# Nanobody changes against an HMA domain-containing protein

The target was an HMA domain-containing protein from the Microgenomates group.

Target sequence: MKTGRAEAEGADAEANSMSEPHIQTVRISGITCGACVRLITRKLSQMEEVDAVVSVDLNGLVHAAVNKTCTEEDFEQALTGTLYTVESIQ

Starting nanobody, numbered sequentially along the chain: QVQLQESGGGLVQAGGSLRVSCAASGRTSDDYNWAWFRQAPGKEREFLAAMIRGDRTVYGDSVRGRFTISRDYAKNSVDLQLDGLRPEDTAVYYCAATGPRNKVLYRDNLDYWGQGTQVTVSS

A model of the two together, with the target as the first chain:
Amino acid sequence: MKTGRAEAEGADAEANSMSEPHIQTVRISGITCGACVRLITRKLSQMEEVDAVVSVDLNGLVHAAVNKTCTEEDFEQALTGTLYTVESIQ
Amino acid sequence: QVQLQESGGGLVQAGGSLRVSCAASGRTSDDYNWAWFRQAPGKEREFLAAMIRGDRTVYGDSVRGRFTISRDYAKNSVDLQLDGLRPEDTAVYYCAATGPRNKVLYRDNLDYWGQGTQVTVSS
Repeated sequence: MKTGRAEAEGADAEANSMSEPHIQTVRISGITCGACVRLITRKLSQMEEVDAVVSVDLNGLVHAAVNKTCTEEDFEQALTGTLYTVESIQ
Repeated sequence: QVQLQESGGGLVQAGGSLRVSCAASGRTSDDYNWAWFRQAPGKEREFLAAMIRGDRTVYGDSVRGRFTISRDYAKNSVDLQLDGLRPEDTAVYYCAATGPRNKVLYRDNLDYWGQGTQVTVSS
């Protein structure tokens, strides 16, 4: 008889969603020039959670390929010591 | 030291499929980074997909679910399967590669580029 706990196994969605590589789109404030883009790209690429930065634009959108989903705090810690802050993650 | 050559482009009707390939010659390692981009007339080069360190795959939002990047070890190529093609997918498709320590897969930061292959999607 294998009933009782079998229900919990079917509801374990966490194993499916956050472990796959994906792109997070991060809006960063304070970007005004190409030098800003290079610095932000370098700082974010140093994160172990980030496999690659695949774009950064002058509107403050950064596309980062991550190996697990990062929070705003994670990205802000990478920007410590800069003038840039995370506005949102989309 | 590394030369990339795209192939497999052509003309296809909307809704159709193509497979573009990026053959590499020269010395690469199994953990190289590979990326596919495209550029339509009058537009900036757009990121499509990457195979990061020979393993992890990521896709741009515009192509997720329609394009698939894969490695063909027998042909020593990195391929991009283009499914569900639309007229707006018409572009020159470029592959690029760089060593495993370069985590910036963004335009001028990639060391090697192919010459591109034209994909044209008719309505």

None of these binders was made or assayed, so all structures and effects on binding are predictions.

## Trial 1: p.Val104Thr + p.Tyr106Leu + p.Leu110Met

These CDR3 changes were computed to be roughly neutral, and the starting design remained the template, the best design so far. Binder Thr104 touched target Thr41 as valine had. Leu106 lost tyrosine's hydrogen bond to the target Val56 backbone but lay along target Val53 through Val56, possibly compensating. Position 110 made no lasting contact, and binder Val58 lost target His22.

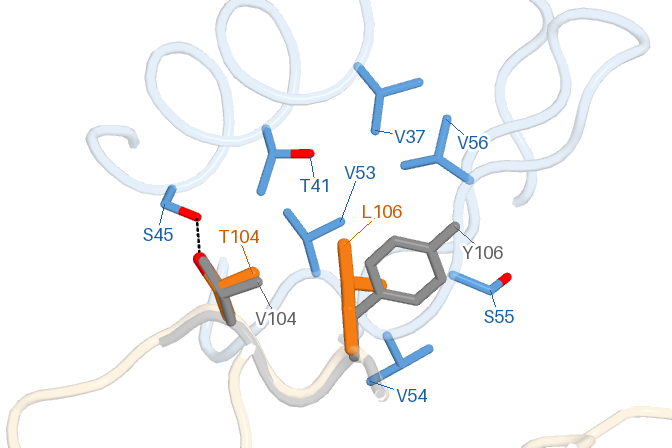
Changes p.Tyr106Leu and p.Val104Thr (old side chains gray, new orange) beside target Thr41 and Val53 through Val56 (blue). Here and below, any dashes link polar atoms that lie close in one sampled model; the text follows the consensus of the predictions, so the two can differ.

## Trial 2: p.Asn109Ala

The computed effect of p.Asn109Ala was negligible, so it was not adopted. Neither side chain at this CDR3 position engaged the target steadily, suggesting that the amide was dispensable.

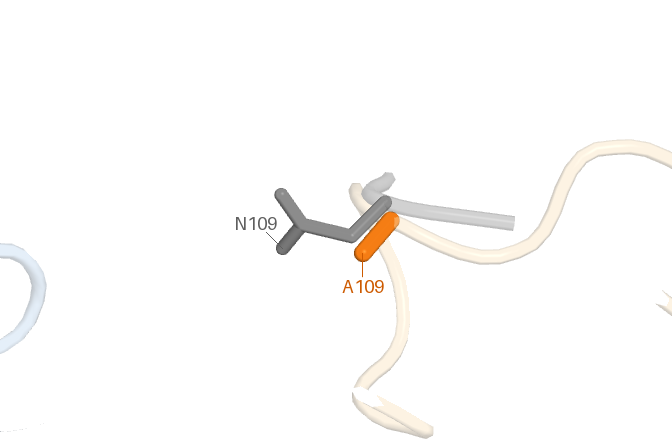
The p.Asn109Ala site, with no target residue near enough to draw.

## Trial 3: p.Arg56Asn + p.Thr57Phe + p.Leu105Pro

This set was computed to be unfavorable and was dropped. The variant could not be placed reliably on the target. In the template, CDR2 Arg56 formed a salt bridge with target Asp51, which neutral asparagine cannot do, while Thr57 only grazed target Pro21. CDR3 Leu105 paired backbone to backbone with target Val53. Proline lacks an amide hydrogen and may have disrupted that pairing.

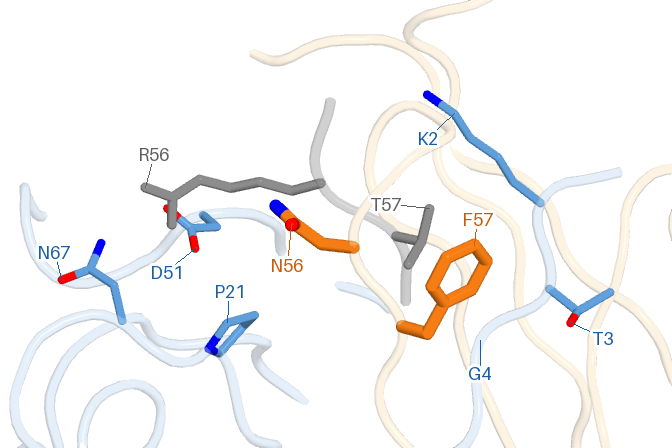
Changes p.Arg56Asn and p.Thr57Phe near target Pro21, Asp51 and Asn67.

## Trial 4: p.Ile52Asp

On its own, p.Ile52Asp was computed to be strongly unfavorable and was rejected. CDR2 Ile52 had rested against target Asp51, and the variant had no dependable binding geometry. Replacing a hydrophobic group with a carboxylate probably cost both packing and charge compatibility beside that acidic residue.

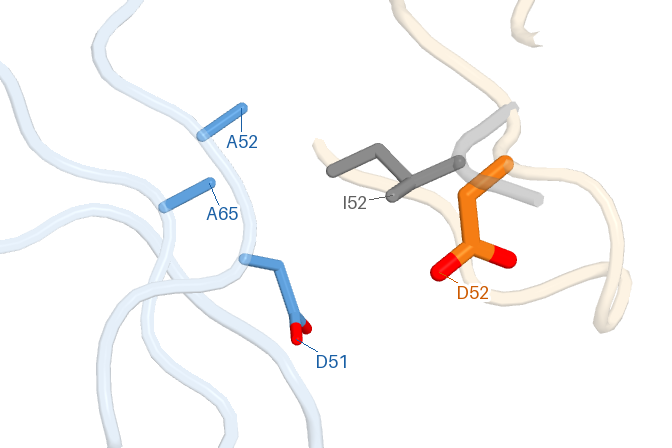
Change p.Ile52Asp overlaid on the earlier pose, with target Asp51, Ala52 and Ala65.

## Trial 5: p.Asn33Tyr + p.Val104Thr + p.Tyr106Leu

The combination was computed to be favorable and became the template. In CDR1, Asn33 had made no lasting contact, whereas the longer Tyr33 hydrogen-bonded to the target Asp51 backbone and met target Ala52. Binder Thr104 exchanged valine's contact with target Thr41 for a hydrogen bond to the target Val53 backbone. Leu106 gave up the bond to target Val56 and touched target Thr41, Val54 and Ser55. Tyr33 was a plausible contributor, since both CDR3 changes had appeared in neutral trial 1, but it was not isolated.

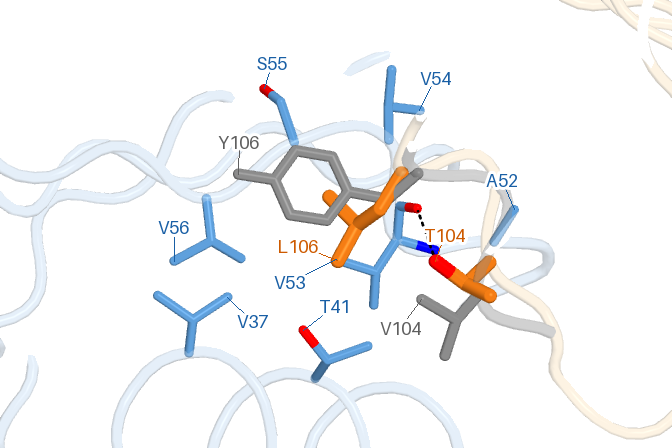
Changes p.Tyr106Leu and p.Val104Thr with target Thr41 and Ala52 through Val56.

## Trial 6: p.Arg53Glu + p.Val58Thr + p.Tyr59Leu

An unfavorable effect was computed for these CDR2 changes, and the template stood. Glutamate removed the salt bridge that binder Arg53 made with target Asp51 in this template. Binder Val58 had covered target Pro21, His22, Ile23 and Ala65, but the more polar threonine kept only Ile23, and Leu59 lost tyrosine's marginal contact there. The pose shifted, costing binder Tyr33 its hydrogen bond and Ile52 its contact with target Asp51.

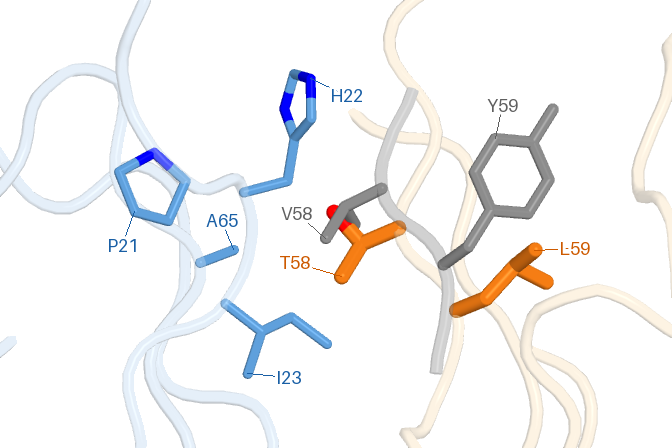
Changes p.Val58Thr and p.Tyr59Leu beside target Pro21, His22, Ile23 and Ala65.

## Trial 7: p.Arg53Asp + p.Leu105Ile + p.Leu106Val

Together these were computed to be unfavorable and were not kept. Binder Asp53 put a negative charge near target Asp51, likely turning attraction into repulsion. Ile105 preserved the backbone pairing but lost target Ala52, while Val106 traded target Val54 for Val53. The loss of binder Arg53, shared with trial 6, offered a common though unproven explanation.

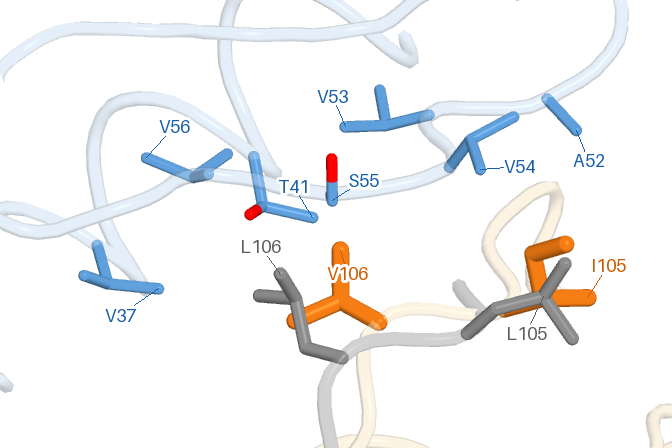
Changes p.Leu106Val and p.Leu105Ile with target Thr41 and Ala52 through Val56.

## Trial 8: p.Leu110Met

Alone, p.Leu110Met was computed to be favorable, and it entered the template. Neither residue at this CDR3 position touched the target steadily. Elsewhere, binder Arg56 gained a hydrogen bond to the target Val66 backbone and binder Val58 lost target Ala65. The contacts did not clearly explain the gain, which may have been indirect.

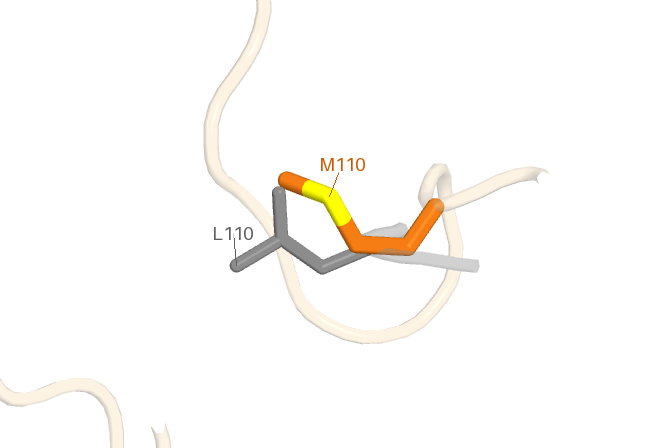
The p.Leu110Met site, with no target residue within drawing range.

## Trial 9: p.Lys103Gly

A strongly unfavorable effect was computed for p.Lys103Gly, which was discarded. CDR3 Lys103 had hydrogen-bonded to the backbones of target Ser45, Met47 and Val50, lain against target Ser45 and Asp51, and paired its own backbone with target Val53. Its ammonium group suited the carbonyl oxygens at the end of the target helix. Glycine gave no reliable pose, presumably because it removed this anchor and loosened the loop.

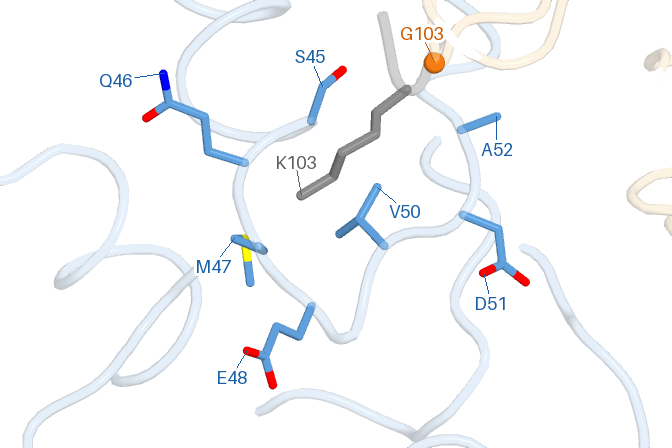
Change p.Lys103Gly with target Ser45, Met47, Val50 and Asp51.

## Trial 10: p.Ile52Ala

Shortening this CDR2 side chain was computed to be strongly unfavorable, so the template was retained. Although Ile52 only brushed target Asp51 here, the alanine variant could not be positioned with confidence. Alanine adds no charge, suggesting that hydrophobic bulk itself mattered, perhaps by supporting the loop.

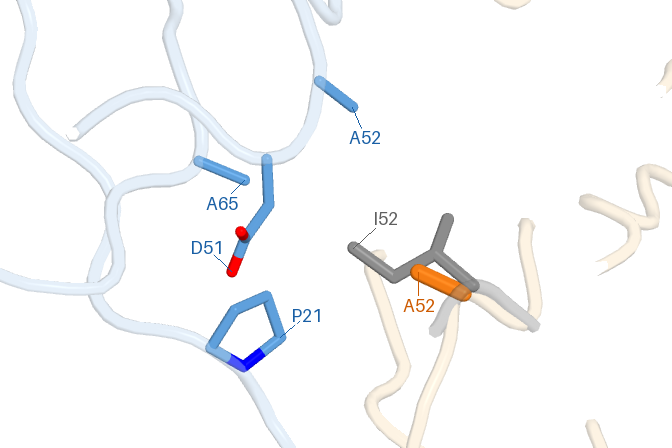
Change p.Ile52Ala overlaid on the earlier pose, near target Pro21, Asp51, Ala52 and Ala65.

## Trial 11: p.Ile52Ser + p.Thr57Pro + p.Leu106Gln

These changes were computed to be highly unfavorable and were set aside. No dependable complex emerged. Binder Ile52 and Thr57 had lightly touched target Asp51 and Pro21, respectively, and Leu106 had covered target Val53 through Ser55. Given the alanine result, small Ser52 might have accounted for the loss, although Pro57 and Gln106 could also have contributed.

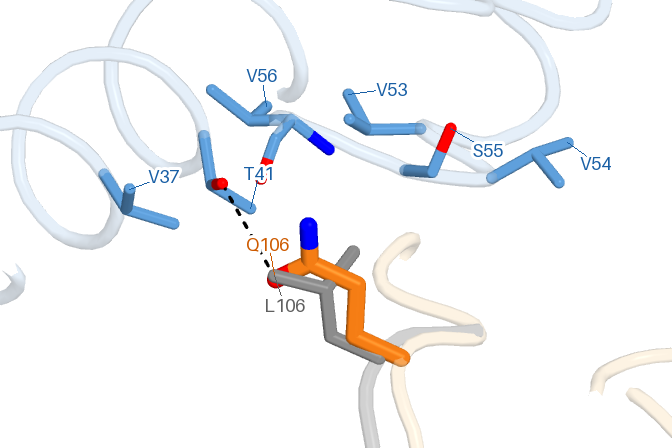
Change p.Leu106Gln beside target Thr41 and Val53 through Val56.

## Trial 12: p.Ile52Leu + p.Thr57Ala + p.Pro100Ala

This set was computed to be strongly favorable and formed the next template. Where isoleucine had only skimmed target Asp51, Leu52 sat against both Asp51 and Pro21. Leucine keeps the same bulk but branches farther from the backbone, which may have improved the fit. Binder Ala57 still grazed target Pro21, and CDR3 position 100 stayed out of steady contact. Binder Val58 regained target His22 and Ala65, while Arg56 lost its bond to target Val66. No single change could be credited.

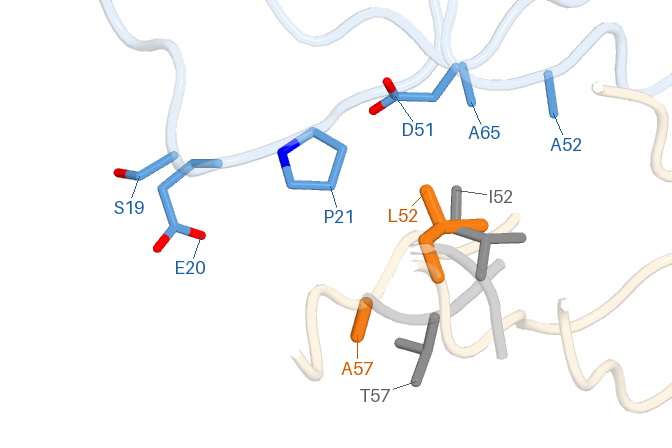
Changes p.Ile52Leu and p.Thr57Ala near target Pro21, Asp51 and Ala65.

## Trial 13: p.Tyr33Thr + p.Leu52Ile + p.Arg56Gln + p.Leu106Trp

The computed effect was strongly unfavorable, and none of these changes was kept. The variant's placement was uncertain. Binder Tyr33, Leu52 and Arg56 had all engaged target Asp51, so replacing them together probably stripped away hydrogen bonding, packing and charge pairing around one residue. Trp106 also brought a large ring to where leucine had met target Val53 through Ser55.

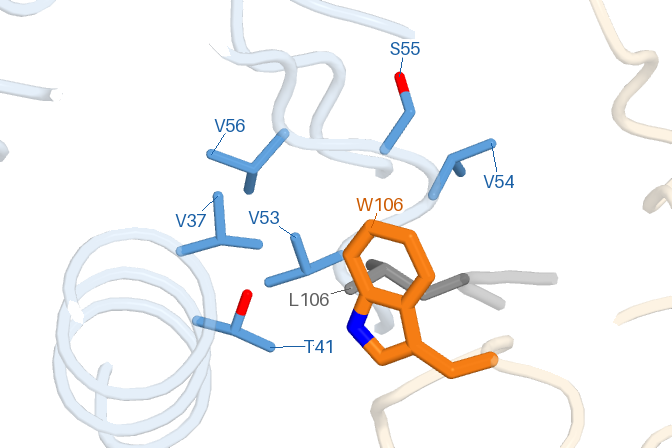
Change p.Leu106Trp with target Thr41 and Val53 through Val56.

## Trial 14: p.Thr28Ile + p.Thr98Ile + p.Asn102Arg + p.Leu106Glu

This combination was computed to be favorable, and all of it passed into the template. Glu106 gave up leucine's contacts with target Val54 and Ser55, kept Val53, and reached target Thr41 on the helix, whose hydroxyl offered its carboxylate a hydrogen bond. Binder Val58 lost target Ile23. Position 28 in CDR1 and positions 98 and 102 in CDR3 made no lasting contacts before or after, although indirect contributions could not be excluded.

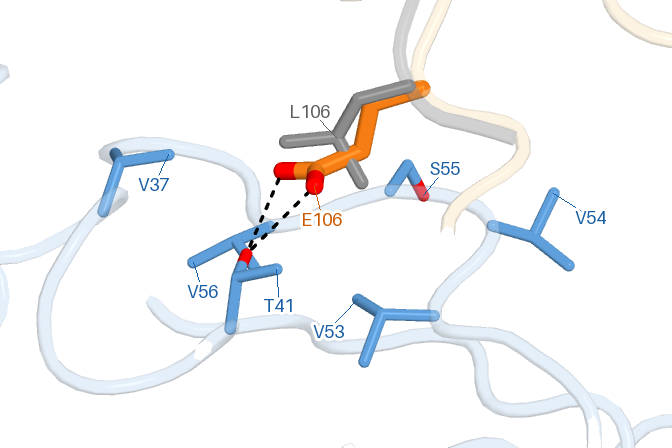
Change p.Leu106Glu with target Val37, Thr41 and Val53 through Val56.

## Trial 15: p.Val58Gln + p.Lys103Phe + p.Thr104Ser

These changes were computed to be strongly unfavorable, leaving the template unchanged. No trustworthy pose was obtained. Phenylalanine cannot reproduce the side-chain hydrogen bonds of binder Lys103, a likely cause in view of trial 9. Gln58 also replaced a valine suited to nonpolar target Pro21 and Ala65. Ser104 retained a hydroxyl, but whether it could keep threonine's bond to target Val53 was unresolved.

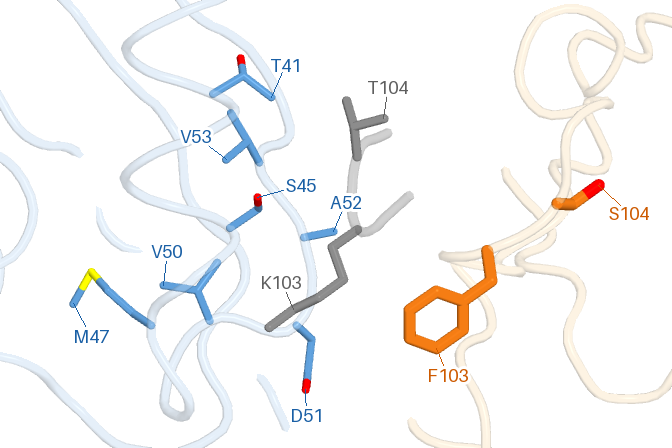
Changes p.Lys103Phe and p.Thr104Ser overlaid on the earlier pose, with target Ser45, Met47, Val50 and Val53.

## Trial 16: p.Glu106Gly

Removing this CDR3 side chain was computed to be unfavorable, and glutamate stayed. Gly106 lost the hydrogen bond and packing with target Thr41 and made only slight contact with target Val53 and Val54. This suggested that Glu106 contributed, without showing that it outperformed leucine.

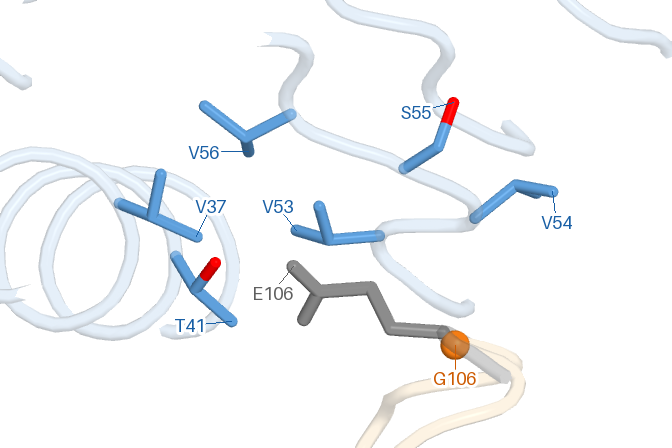
Change p.Glu106Gly beside target Thr41, Val53 and Val54.

## Trial 17: p.Tyr33Arg + p.Leu52Trp + p.Leu105Asn

A strongly unfavorable effect was computed for this set, which was rejected. The variant could not be reliably placed. Arg33 removed the ring that met target Asp51 and Ala52, and Trp52 may have been too large for leucine's site by target Pro21 and Asp51. Asn105 put a polar group where leucine had contacted target Ala52 and Val54. Their separate effects were unknown.

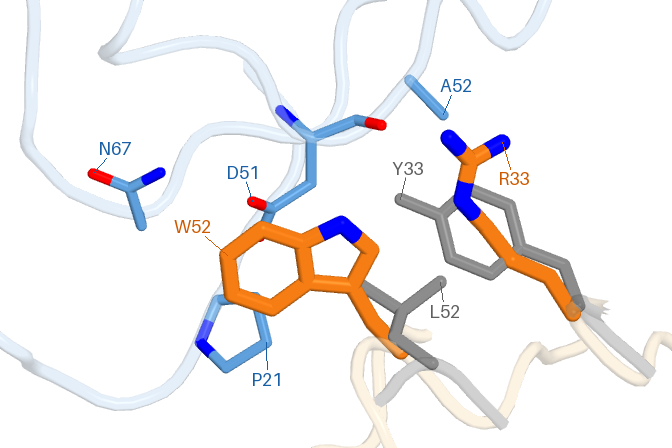
Changes p.Leu52Trp and p.Tyr33Arg overlaid on the earlier pose, near target Pro21, Asp51, Ala52 and Asn67.

## Final design

The best design was the trial 14 template, carrying the changes from trials 5, 8, 12 and 14. It was computed to be far more favorable than the start, with a confidently predicted interface.

Final sequence: QVQLQESGGGLVQAGGSLRVSCAASGRISDDYYWAWFRQAPGKEREFLAAMLRGDRAVYGDSVRGRFTISRDYAKNSVDLQLDGLRPEDTAVYYCAAIGARRKTLERDNMDYWGQGTQVTVSS

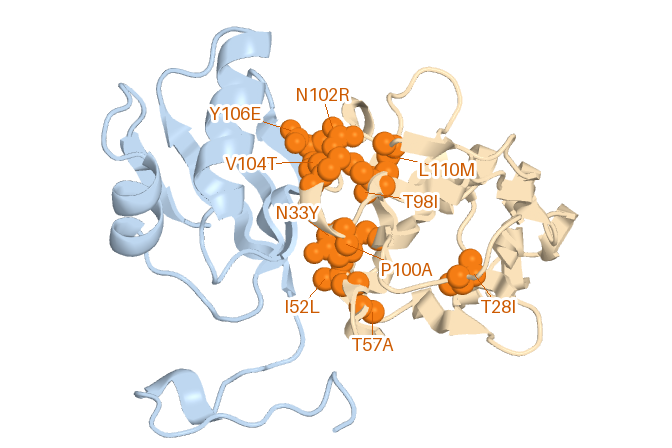
The final complex, with the target pale blue, the binder pale orange and side chains differing from the start as orange spheres.

## What the predictions favored

The predictions favored a CDR3 paired with the target strand at Val53 through the backbones of binder Lys103 and Leu105. Position 103 called for lysine's long, charged reach to the backbones of target Ser45, Met47 and Val50. The best design also used a hydroxyl at 104, a hydrophobic side chain at 105 against target Ala52 and Val54, and glutamate at 106 toward target Thr41, although tyrosine and leucine were tolerated there.

Around target Asp51, the favored arrangement was tyrosine at binder position 33, arginine at 56 and a medium-sized aliphatic residue at 52, with leucine in the best design. Binder Val58 covered target Pro21 and Ala65, and framework Phe47 covered target Ile23 and Val54, though Phe47 was never varied. Met110 was favored without a direct contact.

The clearest things to avoid, each predicted from a single change, were aspartate or alanine at binder position 52 and glycine at 103 or 106. Acidic residues at 53, polar residues at 58, proline or asparagine at 105 and replacement of Arg56 were disfavored only in combinations, so those warnings were less certain.